# Ranking Antibody Fv Variants Against a Methyltransferase DNA-Binding Domain Protein

The target was the methylated-DNA-[protein]-cysteine S-methyltransferase DNA binding domain-containing protein.

Target sequence: MSWDPVYRLVKQIPRGRVLTYGALARALRLQGGARSAGRAMAASPSGKGIPWHRVVGDRGRILIREPYASLQRKLLESEGVAVVGHQVDLAQHLWNPPHKSTRRKKKKSSRPS

Starting Fv, numbered sequentially along each chain: VH: QVQLQESGPGLVKPSETLSLTCTVSGFSVSGALWHWVRQAPGKGLEWLGVIYGDVEGAYNTPFTSRLTISVDTSKNQFSLKLSSVTAADTAVYYCARINGRAFDHWGQGTLVTVSS VL: EIVLTQSPDFQSVTPKEKVTITCRASQSVDDLLHWYQQKPDQSPKLLIKHASTLASGIPSRFSGSGSGTDFTLTINSLEAEDAATYYCQQSYSAPNTFGQGTKLEIK

Here is the predicted structure of the unmutated complex.
Amino acid sequence: MSWDPVYRLVKQIPRGRVLTYGALARALRLQGGARSAGRAMAASPSGKGIPWHRVVGDRGRILIREPYASLQRKLLESEGVAVVGHQVDLAQHLWNPPHKSTRRKKKKSSRPS
Amino acid sequence: QVQLQESGPGLVKPSETLSLTCTVSGFSVSGALWHWVRQAPGKGLEWLGVIYGDVEGAYNTPFTSRLTISVDTSKNQFSLKLSSVTAADTAVYYCARINGRAFDHWGQGTLVTVSS
Amino acid sequence: EIVLTQSPDFQSVTPKEKVTITCRASQSVDDLLHWYQQKPDQSPKLLIKHASTLASGIPSRFSGSGSGTDFTLTINSLEAEDAATYYCQQSYSAPNTFGQGTKLEIK
């Protein structure tokens, strides 16, 4: 129940893109940071179209335990996201979530196109 | 209402392939983690493997060379194939859905007997 | 592989009594420990998830506690329909493993 904002944001991650647990936690201001984001993902409900495989650890690392690490790799690779040495290239695949109410976010230079 | 139902032959000869299908109703097979679990007569529960989407599944170590789990989205089903069976593979086979890491829905189970 | 050891294996219990079943993991599983009830010729039914969260539709006489390696399922004021075999299961690390089961019978 209290994790619904996490699942709504994760559902926005496009195919072929990823977000980190830390970025997820920062975007939603979760108490407990990345650890709380990890708990939310572990508790995610089934059948709600939540692309859990698109959430990775710091520096693009696959942090989830088996059997889900193997599934995550296969799912990411099926989306054109290479996983090399248990890492995803964030420079190529990182998704930037939309801003909601953050003041300084006007880090403007992002171009919608 | 979500329902899972296993189907397939109840008798399989040694060395052949055990093949089961789980039909999912009231819920799309896409977007969930689907598992197979079995229970030998009078014994406890043994996890076999999991699949999500149409990629290759992940399997319990003793089964990695013999087990294939697959999804058929057009029929809203997922399936199990276990090759080279022996009497030790006689069990009730369950399909199950995980939710928050717990198995919240189970099929009714189907007994598969491996016998000459 | 994480081994789950339940205690007791079997218990004969009088209705209305409190029943406690334990599950010990061979290494920490945090709170990723779940409890199931299985009646004869039926599939397992989820009772408790994440050590202590009651599953939907499960009577409040069932409760769970613990974390790490030691977990407890409690049935307060046992009812006749609670006669079943109970299993703990961990989802912390593959392979998912189950305890050997605890069979409860009614006296």

However plausible they look, the structures and binding effects that follow were all computed, not measured.

## 1. VH positions 33, 55 and 57

The starting design was our first template, meaning the best design so far. With VH p.Leu33Trp, p.Val55Glu and p.Gly57Trp together, the variant ranked worse.

In the template, VH Leu33 lay against target Trp52 and Tyr68, VH Val55 met target Lys74 and Leu75, and the VH Gly57 backbone hydrogen-bonded to that lysine. The variant could not be placed reliably. Two tryptophans may have crowded the site, but we could not single out any replacement.

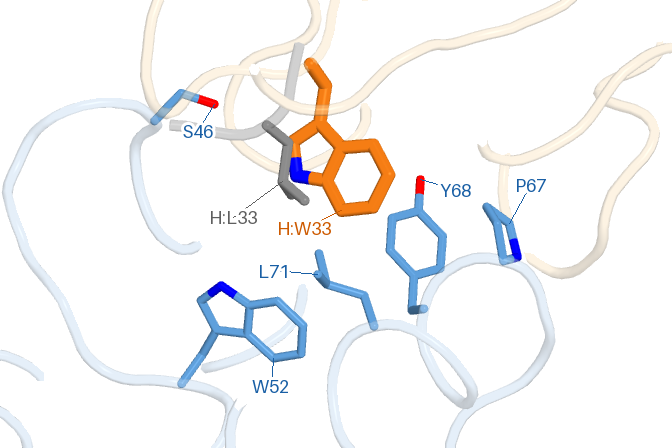
VH p.Leu33Trp, with the old side chain gray, the new one orange, and target residues including Trp52, Tyr68 and Leu71 blue. In every panel, a dashed line is a polar contact in that particular model; the text counts only contacts that most of the models share.

## 2. VH position 100

VH p.Gly100Ala added just a methyl group to CDR-H3, and the modelled interface deteriorated.

The glycine had formed a backbone-to-backbone hydrogen bond with target Ser44. Such close approaches leave little room, so an uncompensated methyl may have been a burden, though there was no dependable structure to confirm it.

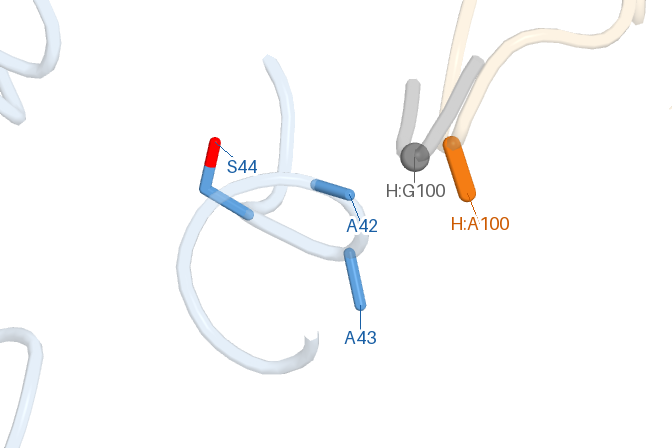
VH p.Gly100Ala beside target Ala42, Ala43 and Ser44.

## 3. VH position 33

With VH p.Leu33Glu in CDR-H1, the variant ranked far worse.

Leucine had offered a nonpolar surface to the rings of target Trp52 and Tyr68. Glutamate's position remained uncertain, but stripping water from a carboxylate is costly without a suitable partner, and that was a likely problem here.

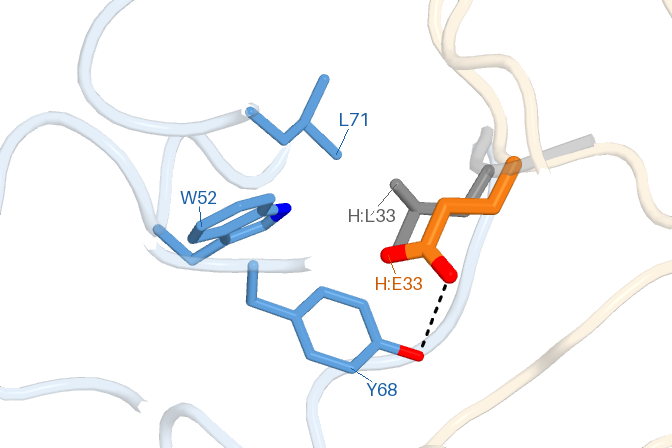
VH p.Leu33Glu with target Trp52, Tyr68 and Leu71.

## 4. VH positions 31 and 99, VL position 93

Next came VH p.Gly31Gln, VH p.Asn99Lys and VL p.Ser93Asp. The modelled interface deteriorated sharply.

VH Gly31 and Asn99 had hydrogen-bonded to the backbone of target Gly47 and Ser46, respectively, while VL Ser93 only grazed target Glu66. No reliable complex emerged. Longer side chains might have disturbed the loop contacts, or the aspartate might have repelled the glutamate.

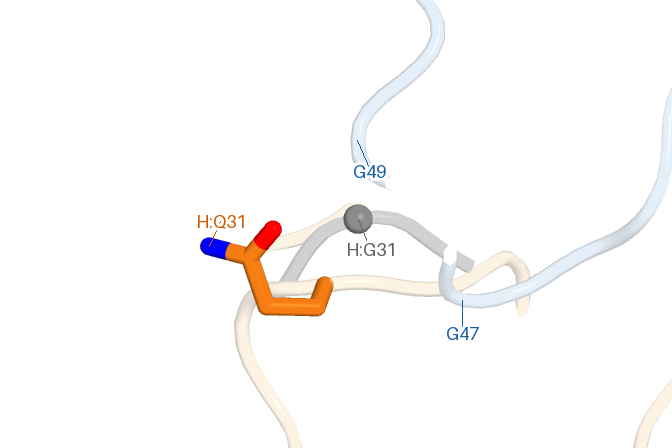
VH p.Gly31Gln near target Gly47 and Gly49.

## 5. VH position 58

The CDR-H2 replacement VH p.Ala58Met ranked worse than the template.

Alanine had rested against target Pro67 and Leu71. Methionine kept the nonpolar character, so perhaps its long, flexible shape fitted this helix poorly. The prediction was too uncertain to show where it went.

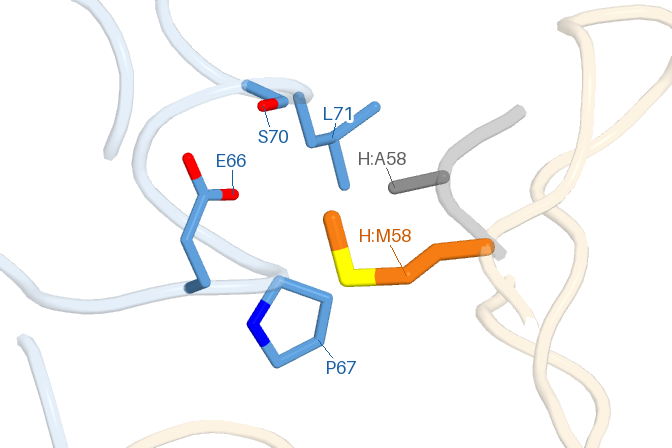
VH p.Ala58Met with target Glu66, Pro67, Ser70 and Leu71.

## 6. VH position 33

When VH p.Leu33Gly removed a side chain altogether, the modelled interface deteriorated.

We had no trustworthy arrangement to inspect, but glycine could hardly reproduce leucine's contact with target Trp52 and Tyr68. The setback was milder than with glutamate, suggesting that a gap here cost less than a negative charge.

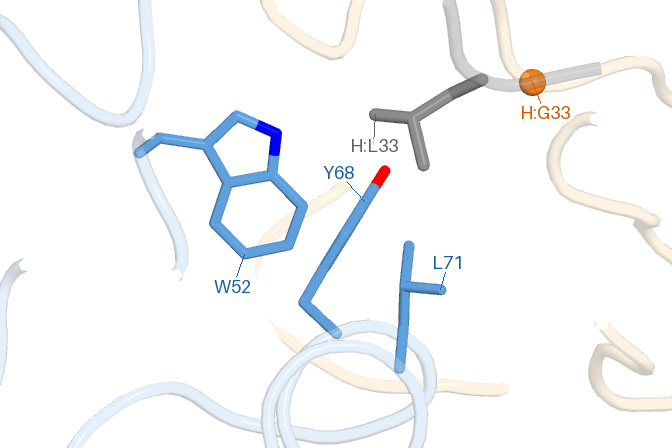
VH p.Leu33Gly beside target Trp52, Tyr68 and Leu71.

## 7. VH position 27

VH p.Phe27Tyr put a hydroxyl on a CDR-H1 ring, and the variant ranked worse.

Phenylalanine had leaned on target Ser46 and Gly47. The hydroxyl may have lacked room or a hydrogen-bond partner, but the complex was poorly defined and the cause stayed open.

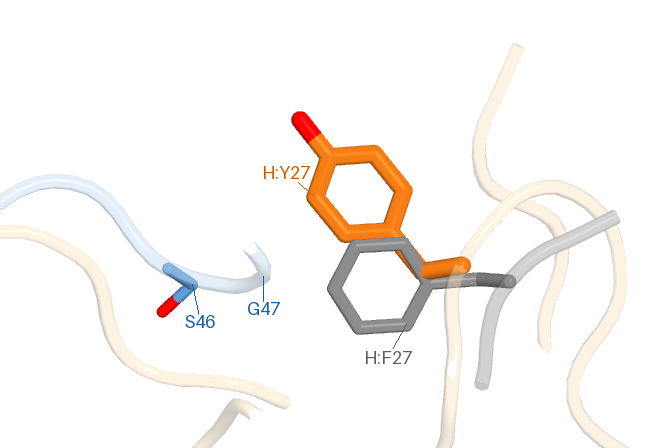
VH p.Phe27Tyr next to target Ser46 and Gly47.

## 8. VH position 57

Still on the starting template, VH p.Gly57Ser ranked far worse.

This CDR-H2 glycine had hydrogen-bonded through its backbone to target Lys74. Serine could in principle do the same, and no credible placement was available, so the contacts did not explain the size of the drop.

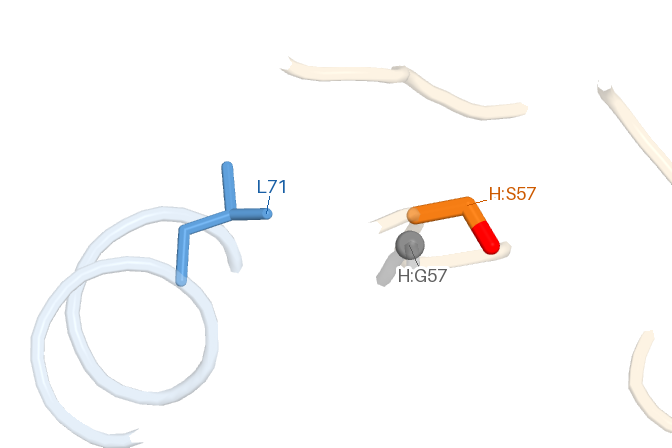
VH p.Gly57Ser near target Leu71.

## 9. VH positions 55 and 58, VL position 31

This variant combined VH p.Val55Ile, VH p.Ala58Tyr and VL p.Asp31Asn. The modelled interface improved greatly, and all three were carried into the new template.

VH Ile55 kept valine's contacts with target Lys74 and Leu75. VH Tyr58 met target Glu66 and Pro67, where alanine had met Pro67 and Leu71. VL Asn31 settled against target Arg39, whereas the aspartate had lacked a stable partner.

The neighbours changed too. VL Asp30 gained salt bridges to target Arg35 and Arg39, and VH Tyr52 reached target Leu71. Meanwhile, VH Gly31, Trp47 and Val50 lost contact with target Gly47, Pro67 and Leu71, respectively. The new charge pairing plausibly helped, but no single replacement could take the credit.

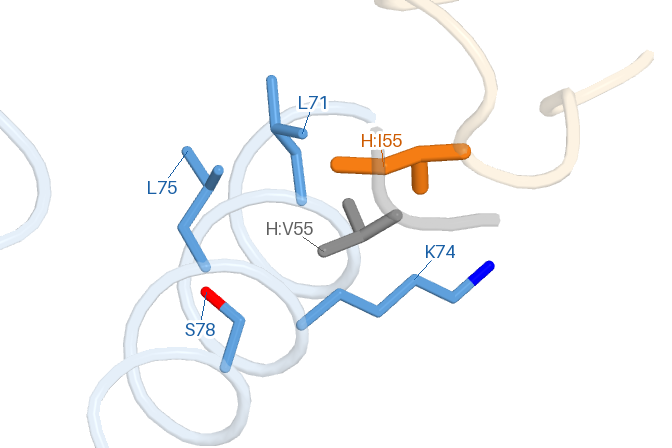
VH p.Val55Ile with target Leu71, Lys74, Leu75 and Ser78.

## 10. VL position 94

Against that new template, VL p.Ala94Met in CDR-L3 ranked far worse.

Alanine had nestled against target Glu66, their backbones hydrogen-bonded. Methionine gave that up and touched target Pro67, while VL Ser93 lost target Arg65. The larger residue probably displaced the loop, and a new hydrogen bond from VH Tyr58 to target Glu66 did not make up the difference.

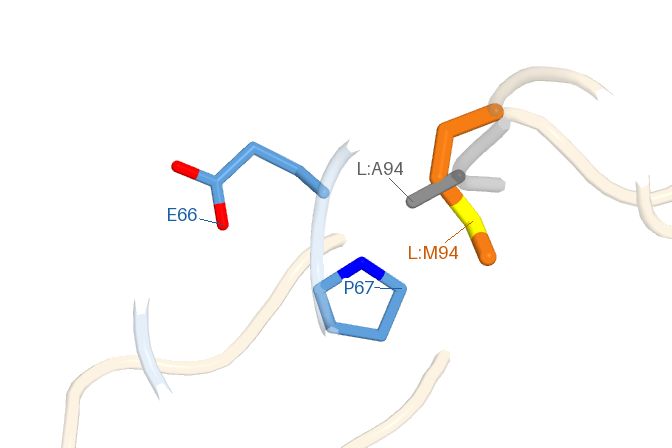
VL p.Ala94Met beside target Glu66 and Pro67.

## 11. VH position 100

With VH p.Gly100Tyr, the modelled interface deteriorated severely.

Glycine's backbone had still been bonded to target Ser44, and the variant yielded no convincing complex. Tyrosine cost more than alanine had on the earlier template, as we would expect if space were tight.

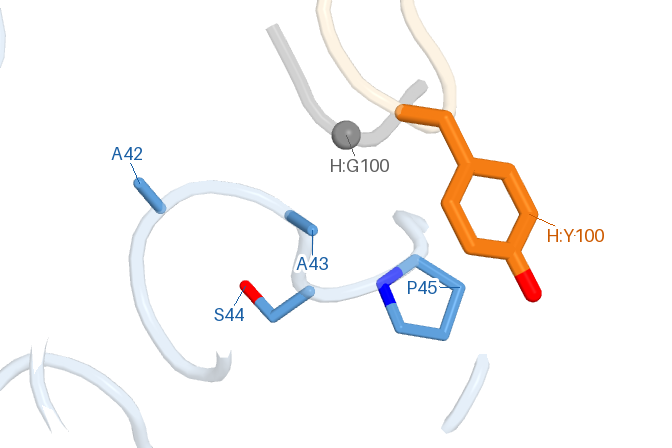
VH p.Gly100Tyr with target Ala42, Ala43, Ser44 and Pro45.

## 12. VH position 57

VH p.Gly57Leu ranked better and became the template.

By now the glycine had no consistent target contact. Leucine reached target Pro67, Leu71 and Lys74, although VH Tyr58 let go of that proline. A medium-sized nonpolar side chain seemed to suit this helix face, which included the lysine's hydrocarbon stem. Serine would have offered little such surface, but it had been tried on a different template.

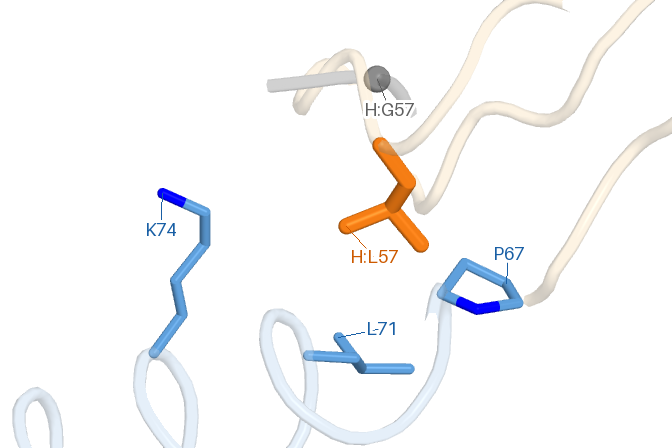
VH p.Gly57Leu alongside target Pro67, Leu71 and Lys74.

## 13. VH position 101

Back in CDR-H3, VH p.Arg101Leu made the modelled interface deteriorate markedly.

Both side chains touched target Ala42 and Tyr68, so the direct contacts gave no explanation. Elsewhere, VH Leu33 lost target Leu71, and VL Ser93 and Ala94 lost packing with target Arg65 and Glu66. VH Tyr58 and VL His50 gained target Pro67 and Ala42, respectively. Arginine's length or charge may have helped to seat the surrounding loops.

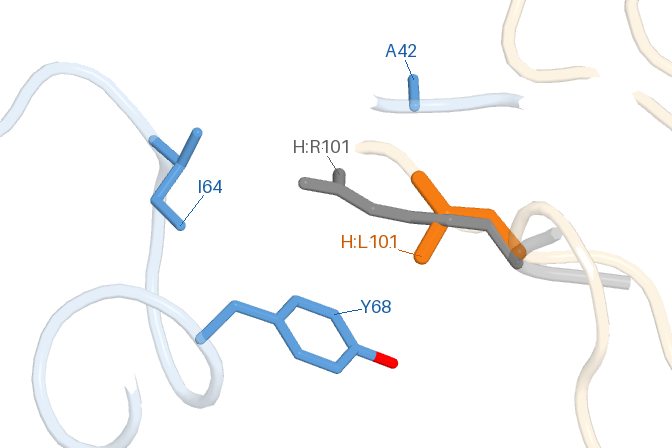
VH p.Arg101Leu with target Ala42, Ile64 and Tyr68.

## 14. VH position 100, VL positions 32 and 94

Together, VH p.Gly100Ala, VL p.Leu32Tyr and VL p.Ala94Val ranked far worse.

VH Ala100 touched target Ala43, VL Val94 touched target Glu66 and Pro67, and VL Tyr32 kept leucine's contact with target Ala42. Yet the backbone hydrogen bonds to target Ser44 and Glu66 were gone. VH Tyr58 and VL Ser93 also lost packing, while VH Arg101 gained target Ile64. Trading backbone bonds for side-chain contact looked costly, though the replacements' shares could not be separated.

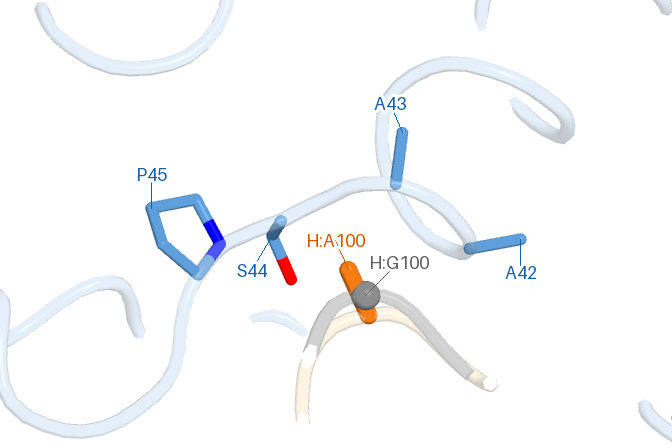
VH p.Gly100Ala near target Ala42, Ala43, Ser44 and Pro45.

## 15. VH position 98

With VH p.Ile98Asp in CDR-H3, the modelled interface improved, and this variant took over as the template.

Isoleucine had hydrogen-bonded through its backbone to target Ser46. Aspartate bonded instead to target Tyr68, and neighbouring VH Asn99 gained packing against that serine. A carboxylate is a good acceptor for a tyrosine hydroxyl, which may explain why a charge was welcome here.

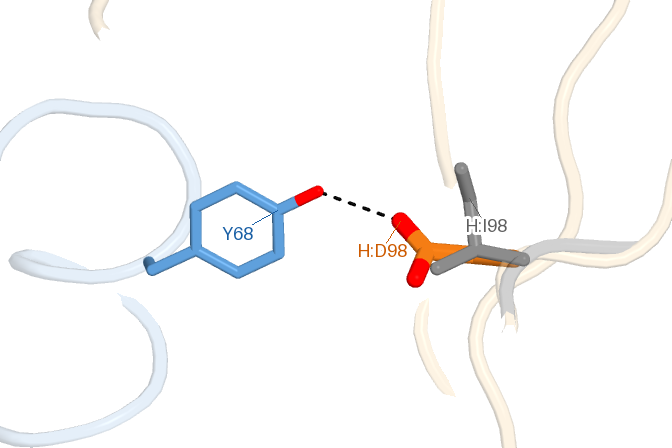
VH p.Ile98Asp beside target Tyr68.

## 16. VH positions 33 and 98, VL position 31

The combination of VH p.Leu33Val, VH p.Asp98Asn and VL p.Asn31Tyr ranked worse.

VH Leu33 had rested on target Tyr68 and Leu71, but valine merely brushed the latter. VH Asn98 retained a hydrogen bond to target Tyr68. VL Tyr31 stayed against target Arg39 and added a hydrogen bond, while VL framework residue Ser67 lost its own to that arginine. Reduced packing at VH position 33 fitted the earlier results, though either other replacement could have contributed.

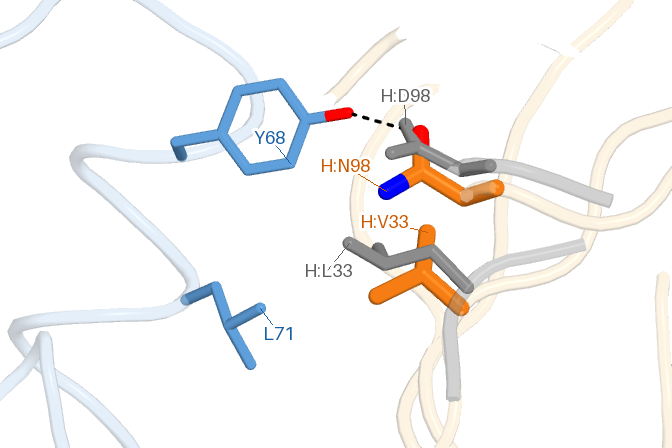
VH p.Asp98Asn and p.Leu33Val with target Tyr68 and Leu71.

## 17. VH position 100

VH p.Gly100Ser left the ranking essentially unchanged, so the template kept glycine.

In place of glycine's backbone-to-backbone bond with target Ser44, serine hydrogen-bonded to the backbone of target Ala43 and Ser44 and touched Ala43. So a side chain could fit here after all, perhaps because a small polar group repaid the cost of its bulk.

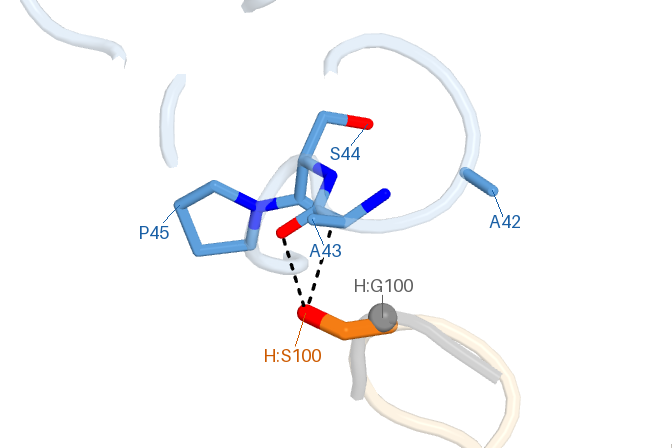
VH p.Gly100Ser alongside target Ala42, Ala43, Ser44 and Pro45.

## 18. VH positions 27 and 32, VL position 32

A variant carrying VH p.Phe27Leu, VH p.Ala32Tyr and VL p.Leu32Gln ranked about level with the template and was not carried forward.

VH Leu27 lost phenylalanine's hold on target Ser46 and Gly47, but VH Tyr32 covered both, where alanine had only skimmed the serine. VL Gln32 scarcely reached target Ala42, which VL His50 picked up. VH Asp98 gained contacts with target Ser46 and Tyr68, while VH Leu57, Asn99 and Gly100 gave up interactions with target Pro67, Ser46 and Ser44, respectively. Gains apparently offset losses, with one aromatic ring standing in for another.

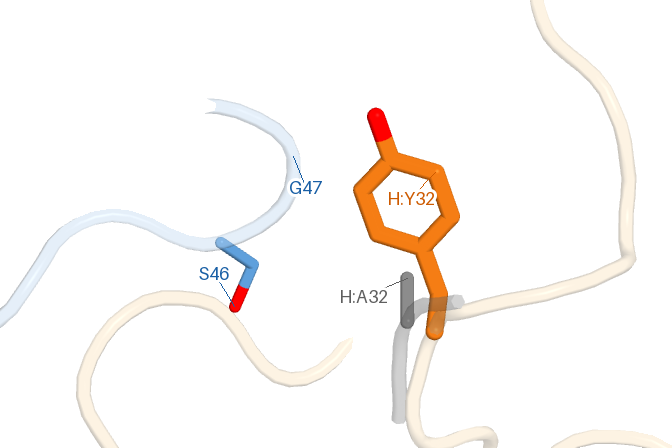
VH p.Ala32Tyr next to target Ser46 and Gly47.

## What the predictions favored

Variant 15 was the best overall and ranked far better than the start, with a confidently modelled interface. It carried VH p.Val55Ile, p.Gly57Leu, p.Ala58Tyr and p.Ile98Asp, plus VL p.Asp31Asn.

Final Fv: VH: QVQLQESGPGLVKPSETLSLTCTVSGFSVSGALWHWVRQAPGKGLEWLGVIYGDIELYYNTPFTSRLTISVDTSKNQFSLKLSSVTAADTAVYYCARDNGRAFDHWGQGTLVTVSS VL: EIVLTQSPDFQSVTPKEKVTITCRASQSVDNLLHWYQQKPDQSPKLLIKHASTLASGIPSRFSGSGSGTDFTLTINSLEAEDAATYYCQQSYSAPNTFGQGTKLEIK

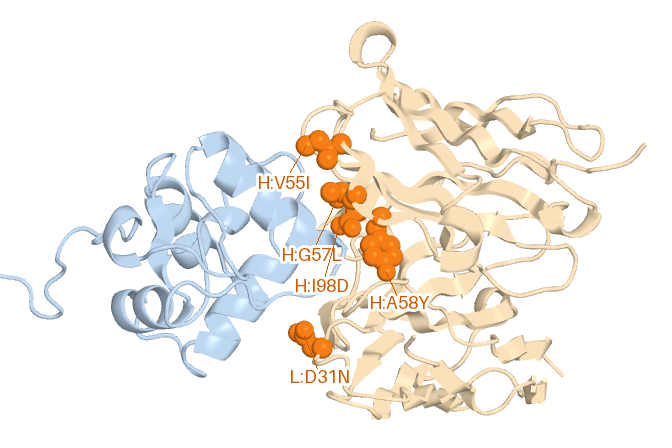
The whole final complex, with the target pale blue, the binder pale orange, and side chains that differ from the start as orange spheres.

So what did this target want? Along its helix from Pro67 to Leu75, the predictions favored nonpolar packing, especially from leucines at VH positions 33 and 57, alongside VH Val50, Tyr52 and Ile55. They also favored a hydrogen-bond acceptor for target Tyr68, supplied by VH Asp98.

At the target's loops, they favored small residues that allowed backbone hydrogen bonds: glycine or serine at VH position 100, and alanine at VL position 94. VH Phe27 and Asn99 engaged target Ser46, VH Tyr58 met target Glu66, and VL Tyr92 bonded to target Arg65. Acidic VL Asp30, beside neutral Asn31, paired with target Arg35 and Arg39, although that arrangement was never tested in isolation.

The predictions argued against shrinking VH Leu33 or making it acidic, and against tyrosine at VH position 27, serine at 57, methionine at 58 or leucine in place of VH Arg101. They also disfavored nonpolar or aromatic bulk at VH position 100 and a large side chain at VL position 94, where the two backbones appeared to need room to meet.